# Substitutions in a nanobody against a DUF3572 family protein

The starting design was a 124-residue nanobody (VHH) directed at a DUF3572 family protein from Salinarimonadaceae, or possibly one domain of that protein.

Target sequence: MKLPSPDQARETAIAVFARIVADEERLGRFFDLTGLRPDGIREASTTPQFFEAVLDHVVNYEPLLVEIAAELDMDPHAIVAAHACLAPRPPE

Starting nanobody: QVQLQESGGGLVQAGGSLRLSCTVSGRTSSYYVMGWFRQAAGKGREFVAAMIWIADLTYHTDSVKGRFTISKDSAKNTMYLQMNSLKPEDTAVYYCAHVIALSPSGKADKADNWGQGTQVTVSS

Every structure here is a model, and each effect on binding is a computed judgement rather than a measurement. Residues are numbered sequentially along each chain, not by an antibody scheme.

The nanobody sat on a largely helical face of the target, mainly through its second binding loop, CDR2. There, Ile52 packed on target Phe17, Ala18 and Val21, Ile54 on target Ile41, and Leu57 on target Ser45 and Phe51. The backbone of binder Ala55 hydrogen-bonded to target Ser45, and binder Asp56 formed a salt bridge with target Arg42. In CDR1, Tyr31 lay against target Leu27, Phe31 and Pro38, and Val33 against target Ala18. Framework Lys65 paired with target Glu11.

Each candidate was made from the running best, initially this design, and compared with it.

## Leu57Ile

Our calculations indicated that Leu57Ile was neutral toward complex formation with the target. Isoleucine is as hydrophobic as leucine but branches closer to the backbone. At this CDR2 position it kept target Ser45 and exchanged Phe51 for Ile14, Phe17 and Phe50. One nonpolar fit apparently replaced another of similar worth, and the starting design remained the running best.

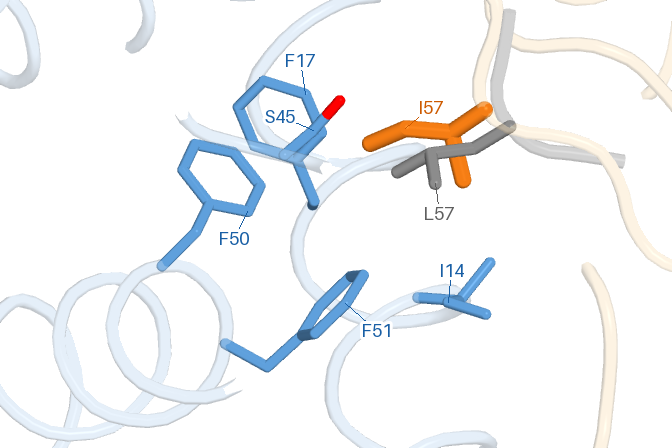
Leu57Ile beside target Ile14, Phe17, Ser45, Phe50 and Phe51, with the old side chain in gray, the new one in orange and target residues in blue. Only one of the repeated predictions is pictured each time, with dashes for its possible hydrogen bonds; the text follows the consensus of the predictions, so the two can differ.

## Tyr31Ser and Tyr59Arg

Two substitutions were made together, Tyr31Ser in CDR1 and Tyr59Arg in CDR2, and the predicted outcome was no change in binding. The small serine gave up the tyrosine's packing on target Leu27, Phe31 and Pro38 and touched Val21 instead. Arg59, despite its complementary charge, only grazed target Glu11, as the tyrosine had.

Binder Lys65 lost its salt bridge, while binder Ile54 gained target Val21 and Leu27, and binder Leu57 gained Phe17. These gains and losses may have cancelled. Neither substitution was kept.

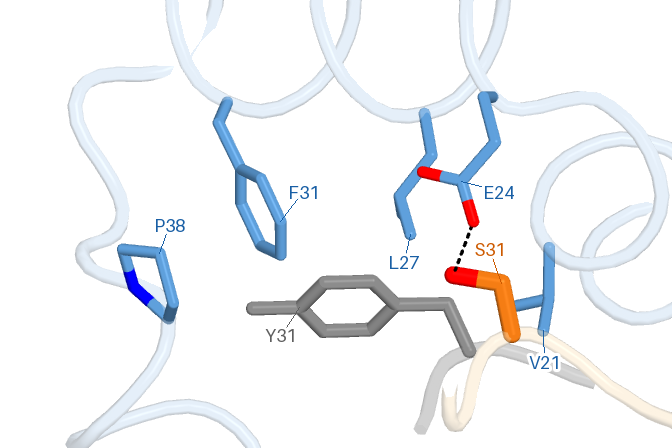
Tyr31Ser with target Val21, Glu24, Leu27, Phe31 and Pro38.

## Ala55Tyr

Ala55Tyr against the running best gave a predicted advantage to the variant. The alanine had offered a backbone hydrogen bond to target Ser45. The tyrosine instead packed on target Phe17, Ile41 and Arg42 and hydrogen-bonded to the backbone of Pro38. A ring that covers nonpolar surface and ends in a polar hydroxyl plausibly suited this mixed patch.

The pose also shifted, bringing binder Leu57 onto target Phe17, Tyr59 onto Ala18 and Lys65 against Glu11, so some of the benefit may have been indirect. This candidate became the running best.

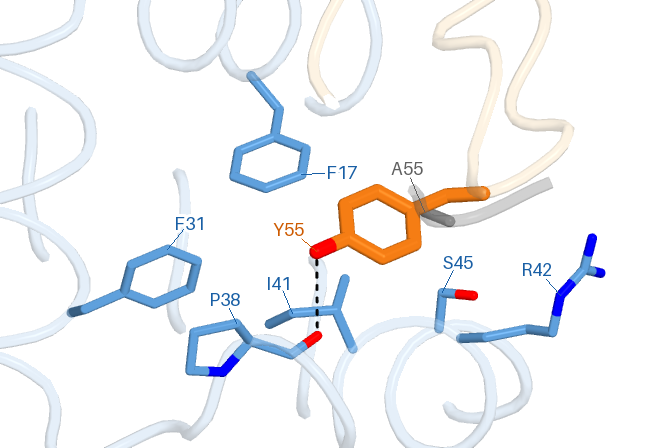
Ala55Tyr among target Phe17, Phe31, Pro38, Ile41, Arg42 and Ser45.

## Tyr55Ala and Ile100Thr

According to the prediction, Tyr55Ala with Ile100Thr made the binder worse at holding the target. Position 55 lost its ring contacts and returned to the backbone bond with target Ser45. In CDR3, Ile100 had only brushed target Ala22, whereas Thr100 bonded through its backbone to target Arg19. Undoing the previous gain could account for the decline, though the threonine's share could not be separated. The running best kept Tyr55 and Ile100.

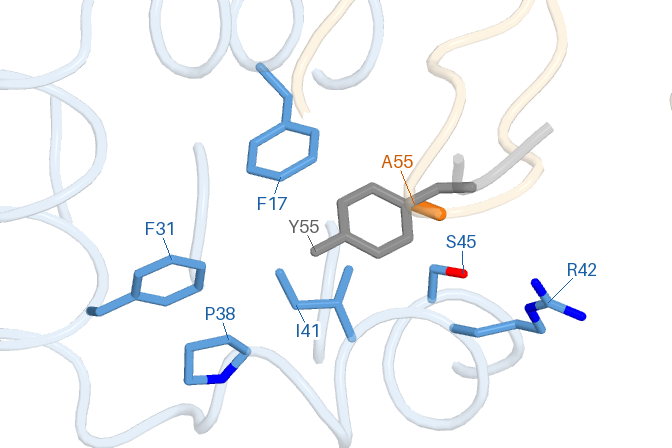
Tyr55Ala with target Phe17, Pro38, Ile41, Arg42 and Ser45.

## Leu57Ile and Leu102Phe

Our calculations indicated that Leu57Ile with Leu102Phe strongly favored complex formation. Binder Ile57 again packed on target Ile14, Phe17, Ser45 and Phe50. In CDR3, Leu102 had hardly reached target Arg19 and Glu71, but Phe102 settled on Ile14, Ala15 and Ala18. Alanines leave a low, nonpolar stretch on a helix, which a broad ring can cover well.

The pose shifted. Binder Tyr55 gained target Val21 but lost its bond to Pro38, and binder Tyr59 moved from target Ala15 and Ala18 toward Glu11. Binder Asp62 also came near Glu11, a pairing of like charges.

The earlier tie for Leu57Ile suggested that the phenylalanine mattered more, but that test had a different background, and the two may have cooperated. Both were carried into the new running best.

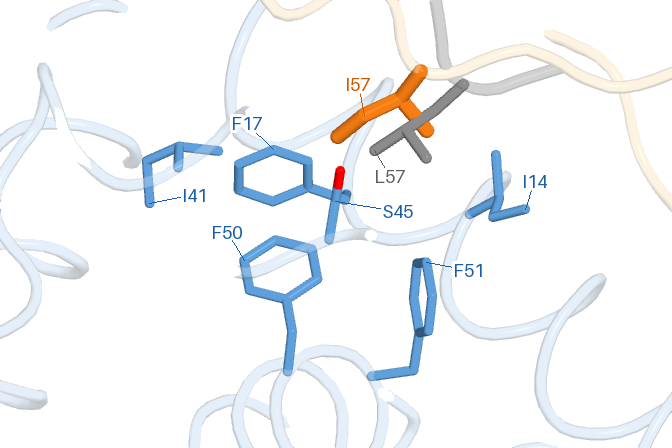
Leu57Ile with target Ile14, Phe17, Ile41, Ser45, Phe50 and Phe51.

## Tyr55Ala

Tyr55Ala was then made alone, and the computed outcome was essentially unchanged binding. The tyrosine had packed on target Phe17, Val21 and Ile41, while the alanine only skimmed Ile41, Arg42 and Ser45. Binder Ile54 gained a backbone hydrogen bond to target Arg42, and binder Lys72 approached that like-charged residue. Binder Tyr59 lost target Ile14, and Pro104 lost Thr12.

With Ile57 and Phe102 present, the interface seemed to depend less on the tyrosine, showing how a residue's value can change with its surroundings. The running best retained Tyr55.

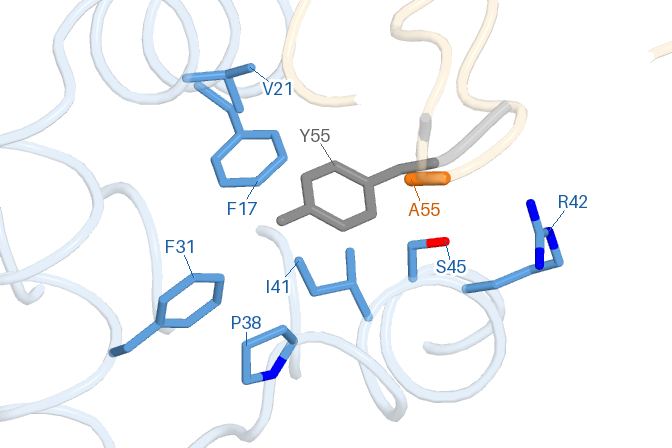
Tyr55Ala with target Phe17, Val21, Ile41, Arg42 and Ser45.

## Pro104Lys

Pro104Lys against the running best gave a large predicted advantage to the running best. The CDR3 proline had packed on target Thr12, and with lysine the binder could not be placed reliably. Proline restricts the backbone, so it may have held the loop in a shape that presented binder Phe102 to the helix. The substitution was dropped.

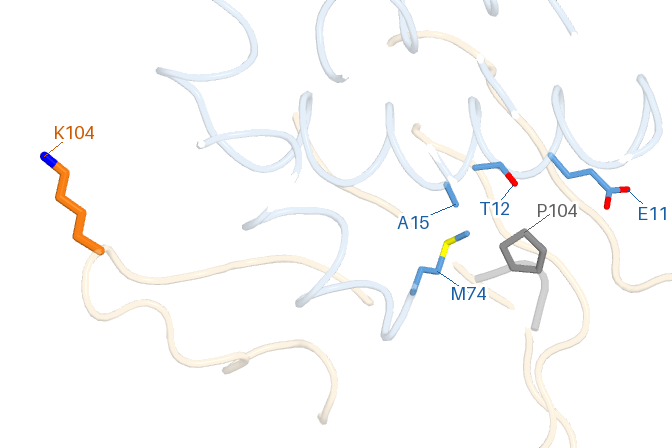
Pro104Lys, with the variant laid onto the earlier design's pose, near target Glu11, Thr12, Ala15 and Met74.

## Ser103Thr

According to the prediction, Ser103Thr left the binder much worse at holding the target. Both side chains packed on target Leu72, and the only contact lost was between binder Ile57 and target Phe50. The contacts did not explain so large an effect, though threonine's extra methyl group may have disturbed the CDR3 conformation. Ser103 stayed.

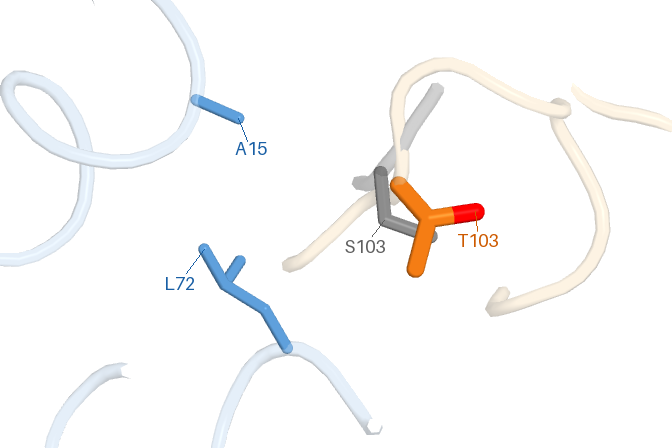
Ser103Thr beside target Ala15 and Leu72.

## Ile52Phe

Our calculations indicated that Ile52Phe strongly disfavored complex formation. The CDR2 isoleucine had fitted against target Phe17, Ala18 and Val21, in the middle of the hydrophobic patch. The phenylalanine variant yielded no dependable arrangement. A rigid ring was probably too bulky for a site already well filled, and Ile52 was retained.

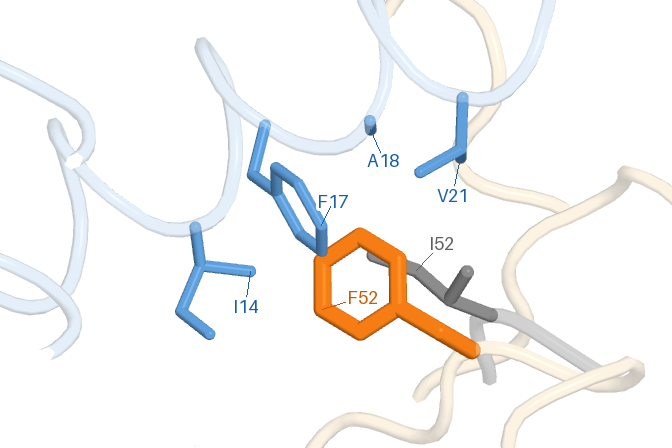
Ile52Phe with target Ile14, Phe17, Ala18 and Val21.

## Tyr55Ala and Ile100Thr with Ile57 and Phe102 present

Tyr55Ala and Ile100Thr were paired again, and the predicted outcome was a decline in binding. Binder Ala55 traded the ring's packing for the backbone bond to target Ser45, and binder Tyr59 and Pro104 again lost target Ile14 and Thr12. Position 100 bonded through its backbone to target Arg19 with either side chain.

Since Tyr55Ala alone had tied on this background, the threonine was the likely liability, at least in this combination. Its contacts did not show why. Neither substitution was kept.

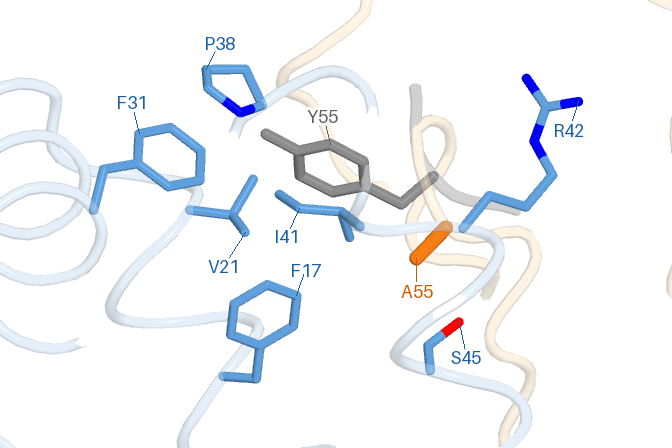
Tyr55Ala near target Phe17, Val21, Ile41, Arg42 and Ser45.

## Tyr59Phe and Ser103Arg

Tyr59Phe with Ser103Arg, set against the running best, left the running best far ahead in predicted binding. Binder Tyr59 had packed on target Glu11 and Ile14, and binder Ser103 on target Leu72, but the variant had no trustworthy pose. One substitution removed a hydroxyl, and the other put a long, charged side chain at an already sensitive position. The arginine was the likelier culprit, though it was not isolated, and both were discarded.

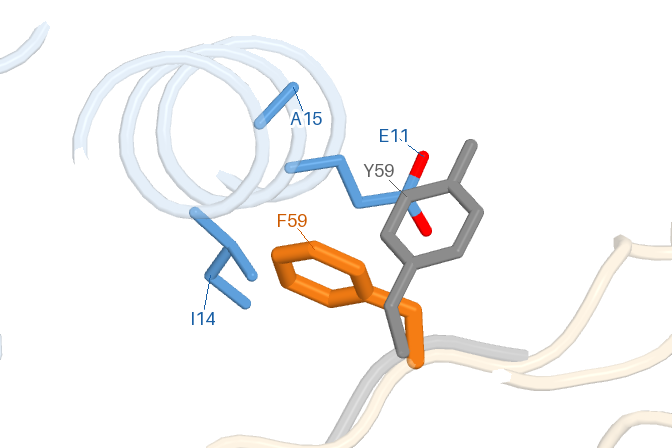
Tyr59Phe, with the variant laid onto the earlier design's pose, beside target Glu11, Ile14 and Ala15.

## Phe102Thr and Pro104Ser

According to the prediction, Phe102Thr with Pro104Ser made the binder far poorer at holding the target. Neither small polar residue kept a stable contact, so the packing on target Ile14, Ala15, Ala18 and Thr12 disappeared. The pose shifted, binder Tyr31 gained target Val21, and binder Tyr59 and Ile100 lost their contacts with target Glu11 and Arg19. Losing nonpolar surface and loop rigidity together probably loosened CDR3. The running best was unchanged.

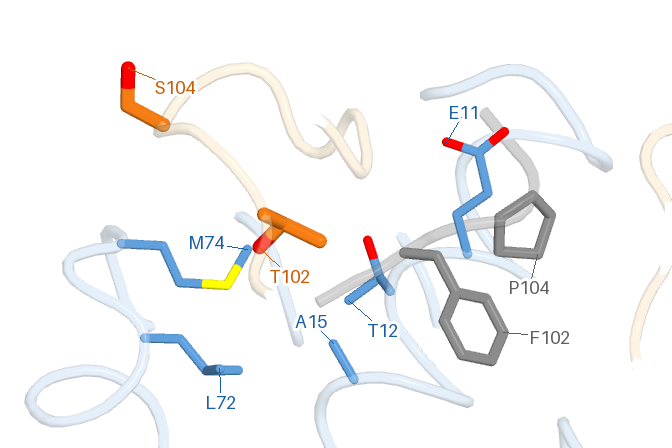
Phe102Thr and Pro104Ser, with the old binder laid onto the new pose, near target Glu11, Thr12, Ala15, Leu72 and Met74.

## Thr58Ser and Ser103Ala

Our calculations indicated that Thr58Ser with Ser103Ala weighed heavily against complex formation. CDR2 position 58 only grazed target Ile14 with either residue, while binder Ala103 no longer held target Leu72. In the shifted pose, binder Ile57 lost target Phe50, and binder Tyr59 slid from target Glu11 to Ala15 and Ala18.

If position 103 was responsible, smallness alone was insufficient, and serine's particular shape and hydroxyl may both have mattered. The pair was not kept.

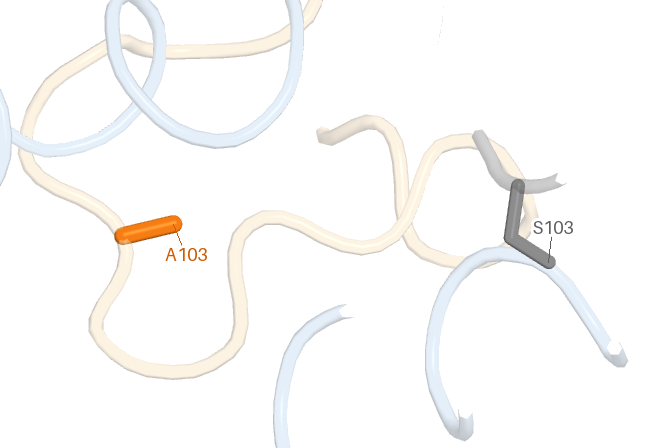
Ser103Ala, with the old binder laid onto the new pose and no target residue close enough to be drawn.

## Ile100Thr and Ala108Leu

Ile100Thr and Ala108Leu were introduced into CDR3, and the modelled outcome was a steep decline in binding. Thr100 kept the backbone bond to target Arg19. Ala108 had rested on target Leu72 and Asp73, where the helix gives way to a loop, but the larger leucine met Met74 instead.

The pose shifted, pulling binder Tyr55 off target Phe17 and binder Ile57 off both Ile14 and Phe17. New contacts with target Glu11, Glu24 and Leu27 evidently did not compensate. Bulk at position 108 may have levered the binder away, although Thr100 was also suspect. Both were dropped.

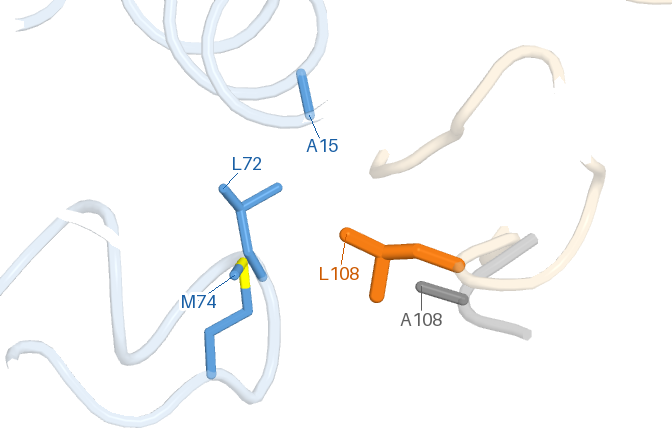
Ala108Leu, with the old binder laid onto the new pose, near target Ala15, Leu72 and Met74.

## Pro104Glu and Ala108Ser

Pro104Glu with Ala108Ser against the running best gave a wide predicted advantage to the running best. The original residues had packed on target Thr12, Leu72 and Asp73, and the variant could not be positioned with confidence. Glutamate added negative charge near an acidic region of the target. However, lysine had also fared badly at position 104, so loss of the proline was the simpler shared explanation. The serine's effect remained unknown, and neither was kept.

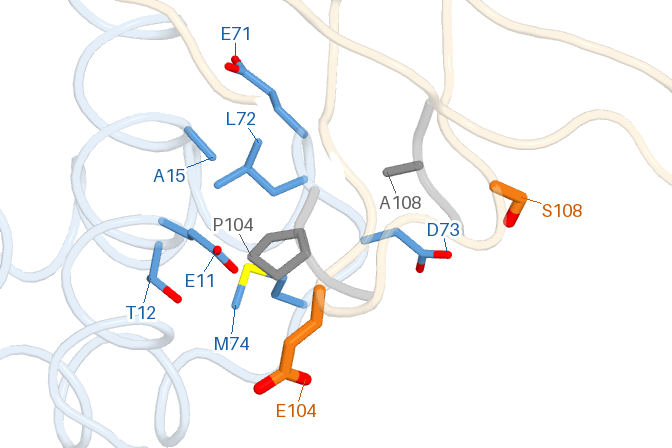
Pro104Glu and Ala108Ser with target Glu11, Thr12, Glu71, Leu72, Asp73 and Met74.

## Phe102Leu and Ser103Asn

According to the prediction, Phe102Leu with Ser103Asn made the binder considerably worse at holding the target. Binder Leu102 reached only target Ala15, giving up Ile14 and Ala18. Binder Asn103 hydrogen-bonded to the backbone of target Leu72, but neither it nor binder Ala108 now packed on that residue. The new bond seemingly could not repay the lost packing, and the running best stood.

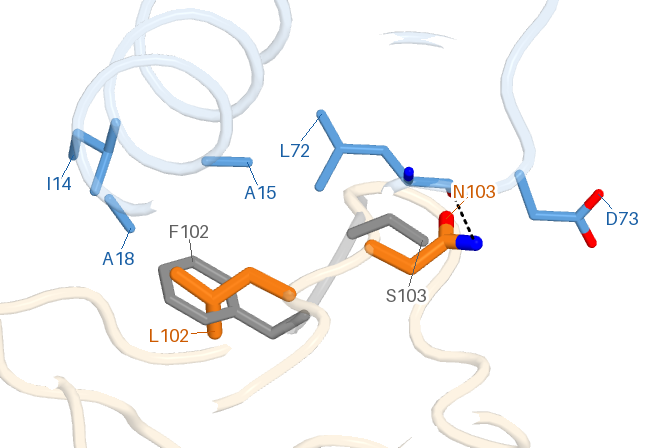
Phe102Leu and Ser103Asn with target Ile14, Ala15, Ala18, Leu72 and Asp73.

## What this target wants from a binder

The best design overall carried Ala55Tyr, Leu57Ile and Leu102Phe. It was predicted to bind far better than the start, with moderate confidence in the modelled interface.

Final nanobody: QVQLQESGGGLVQAGGSLRLSCTVSGRTSSYYVMGWFRQAAGKGREFVAAMIWIYDITYHTDSVKGRFTISKDSAKNTMYLQMNSLKPEDTAVYYCAHVIAFSPSGKADKADNWGQGTQVTVSS

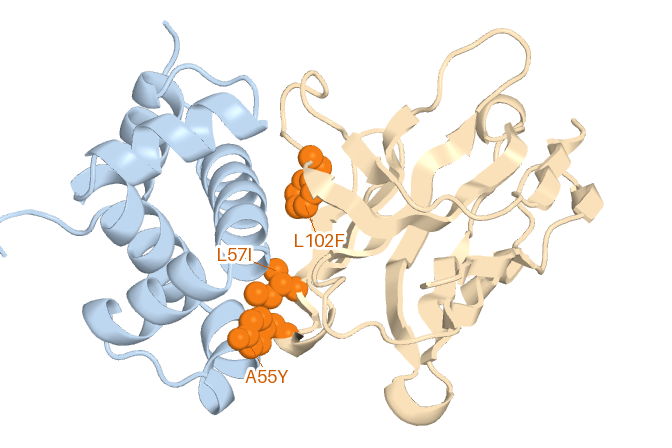
The whole final complex, with the target in pale blue, the binder in pale orange and the side chains that differ from the start as orange spheres.

The predictions favored close nonpolar coverage of target Ile14, Ala15, Phe17, Ala18 and Val21. In the binder, this meant a branched aliphatic residue at 52 and an aromatic ring at 102, the latter gained alongside isoleucine at 57. Tyrosine at 55 helped initially but later appeared dispensable. Salt bridges from binder Asp56 to target Arg42 and from Lys65 to Glu11 flanked this core, although neither residue was varied.

In CDR3, the predictions favored keeping Ser103 against target Leu72 and Pro104 against Thr12. They also leaned toward Ile100 and a small Ala108, on evidence from paired substitutions only. They argued against a ring at 52, a smaller residue at 102 and every replacement tried at 103 or 104, even a conservative one or one that added a hydrogen bond.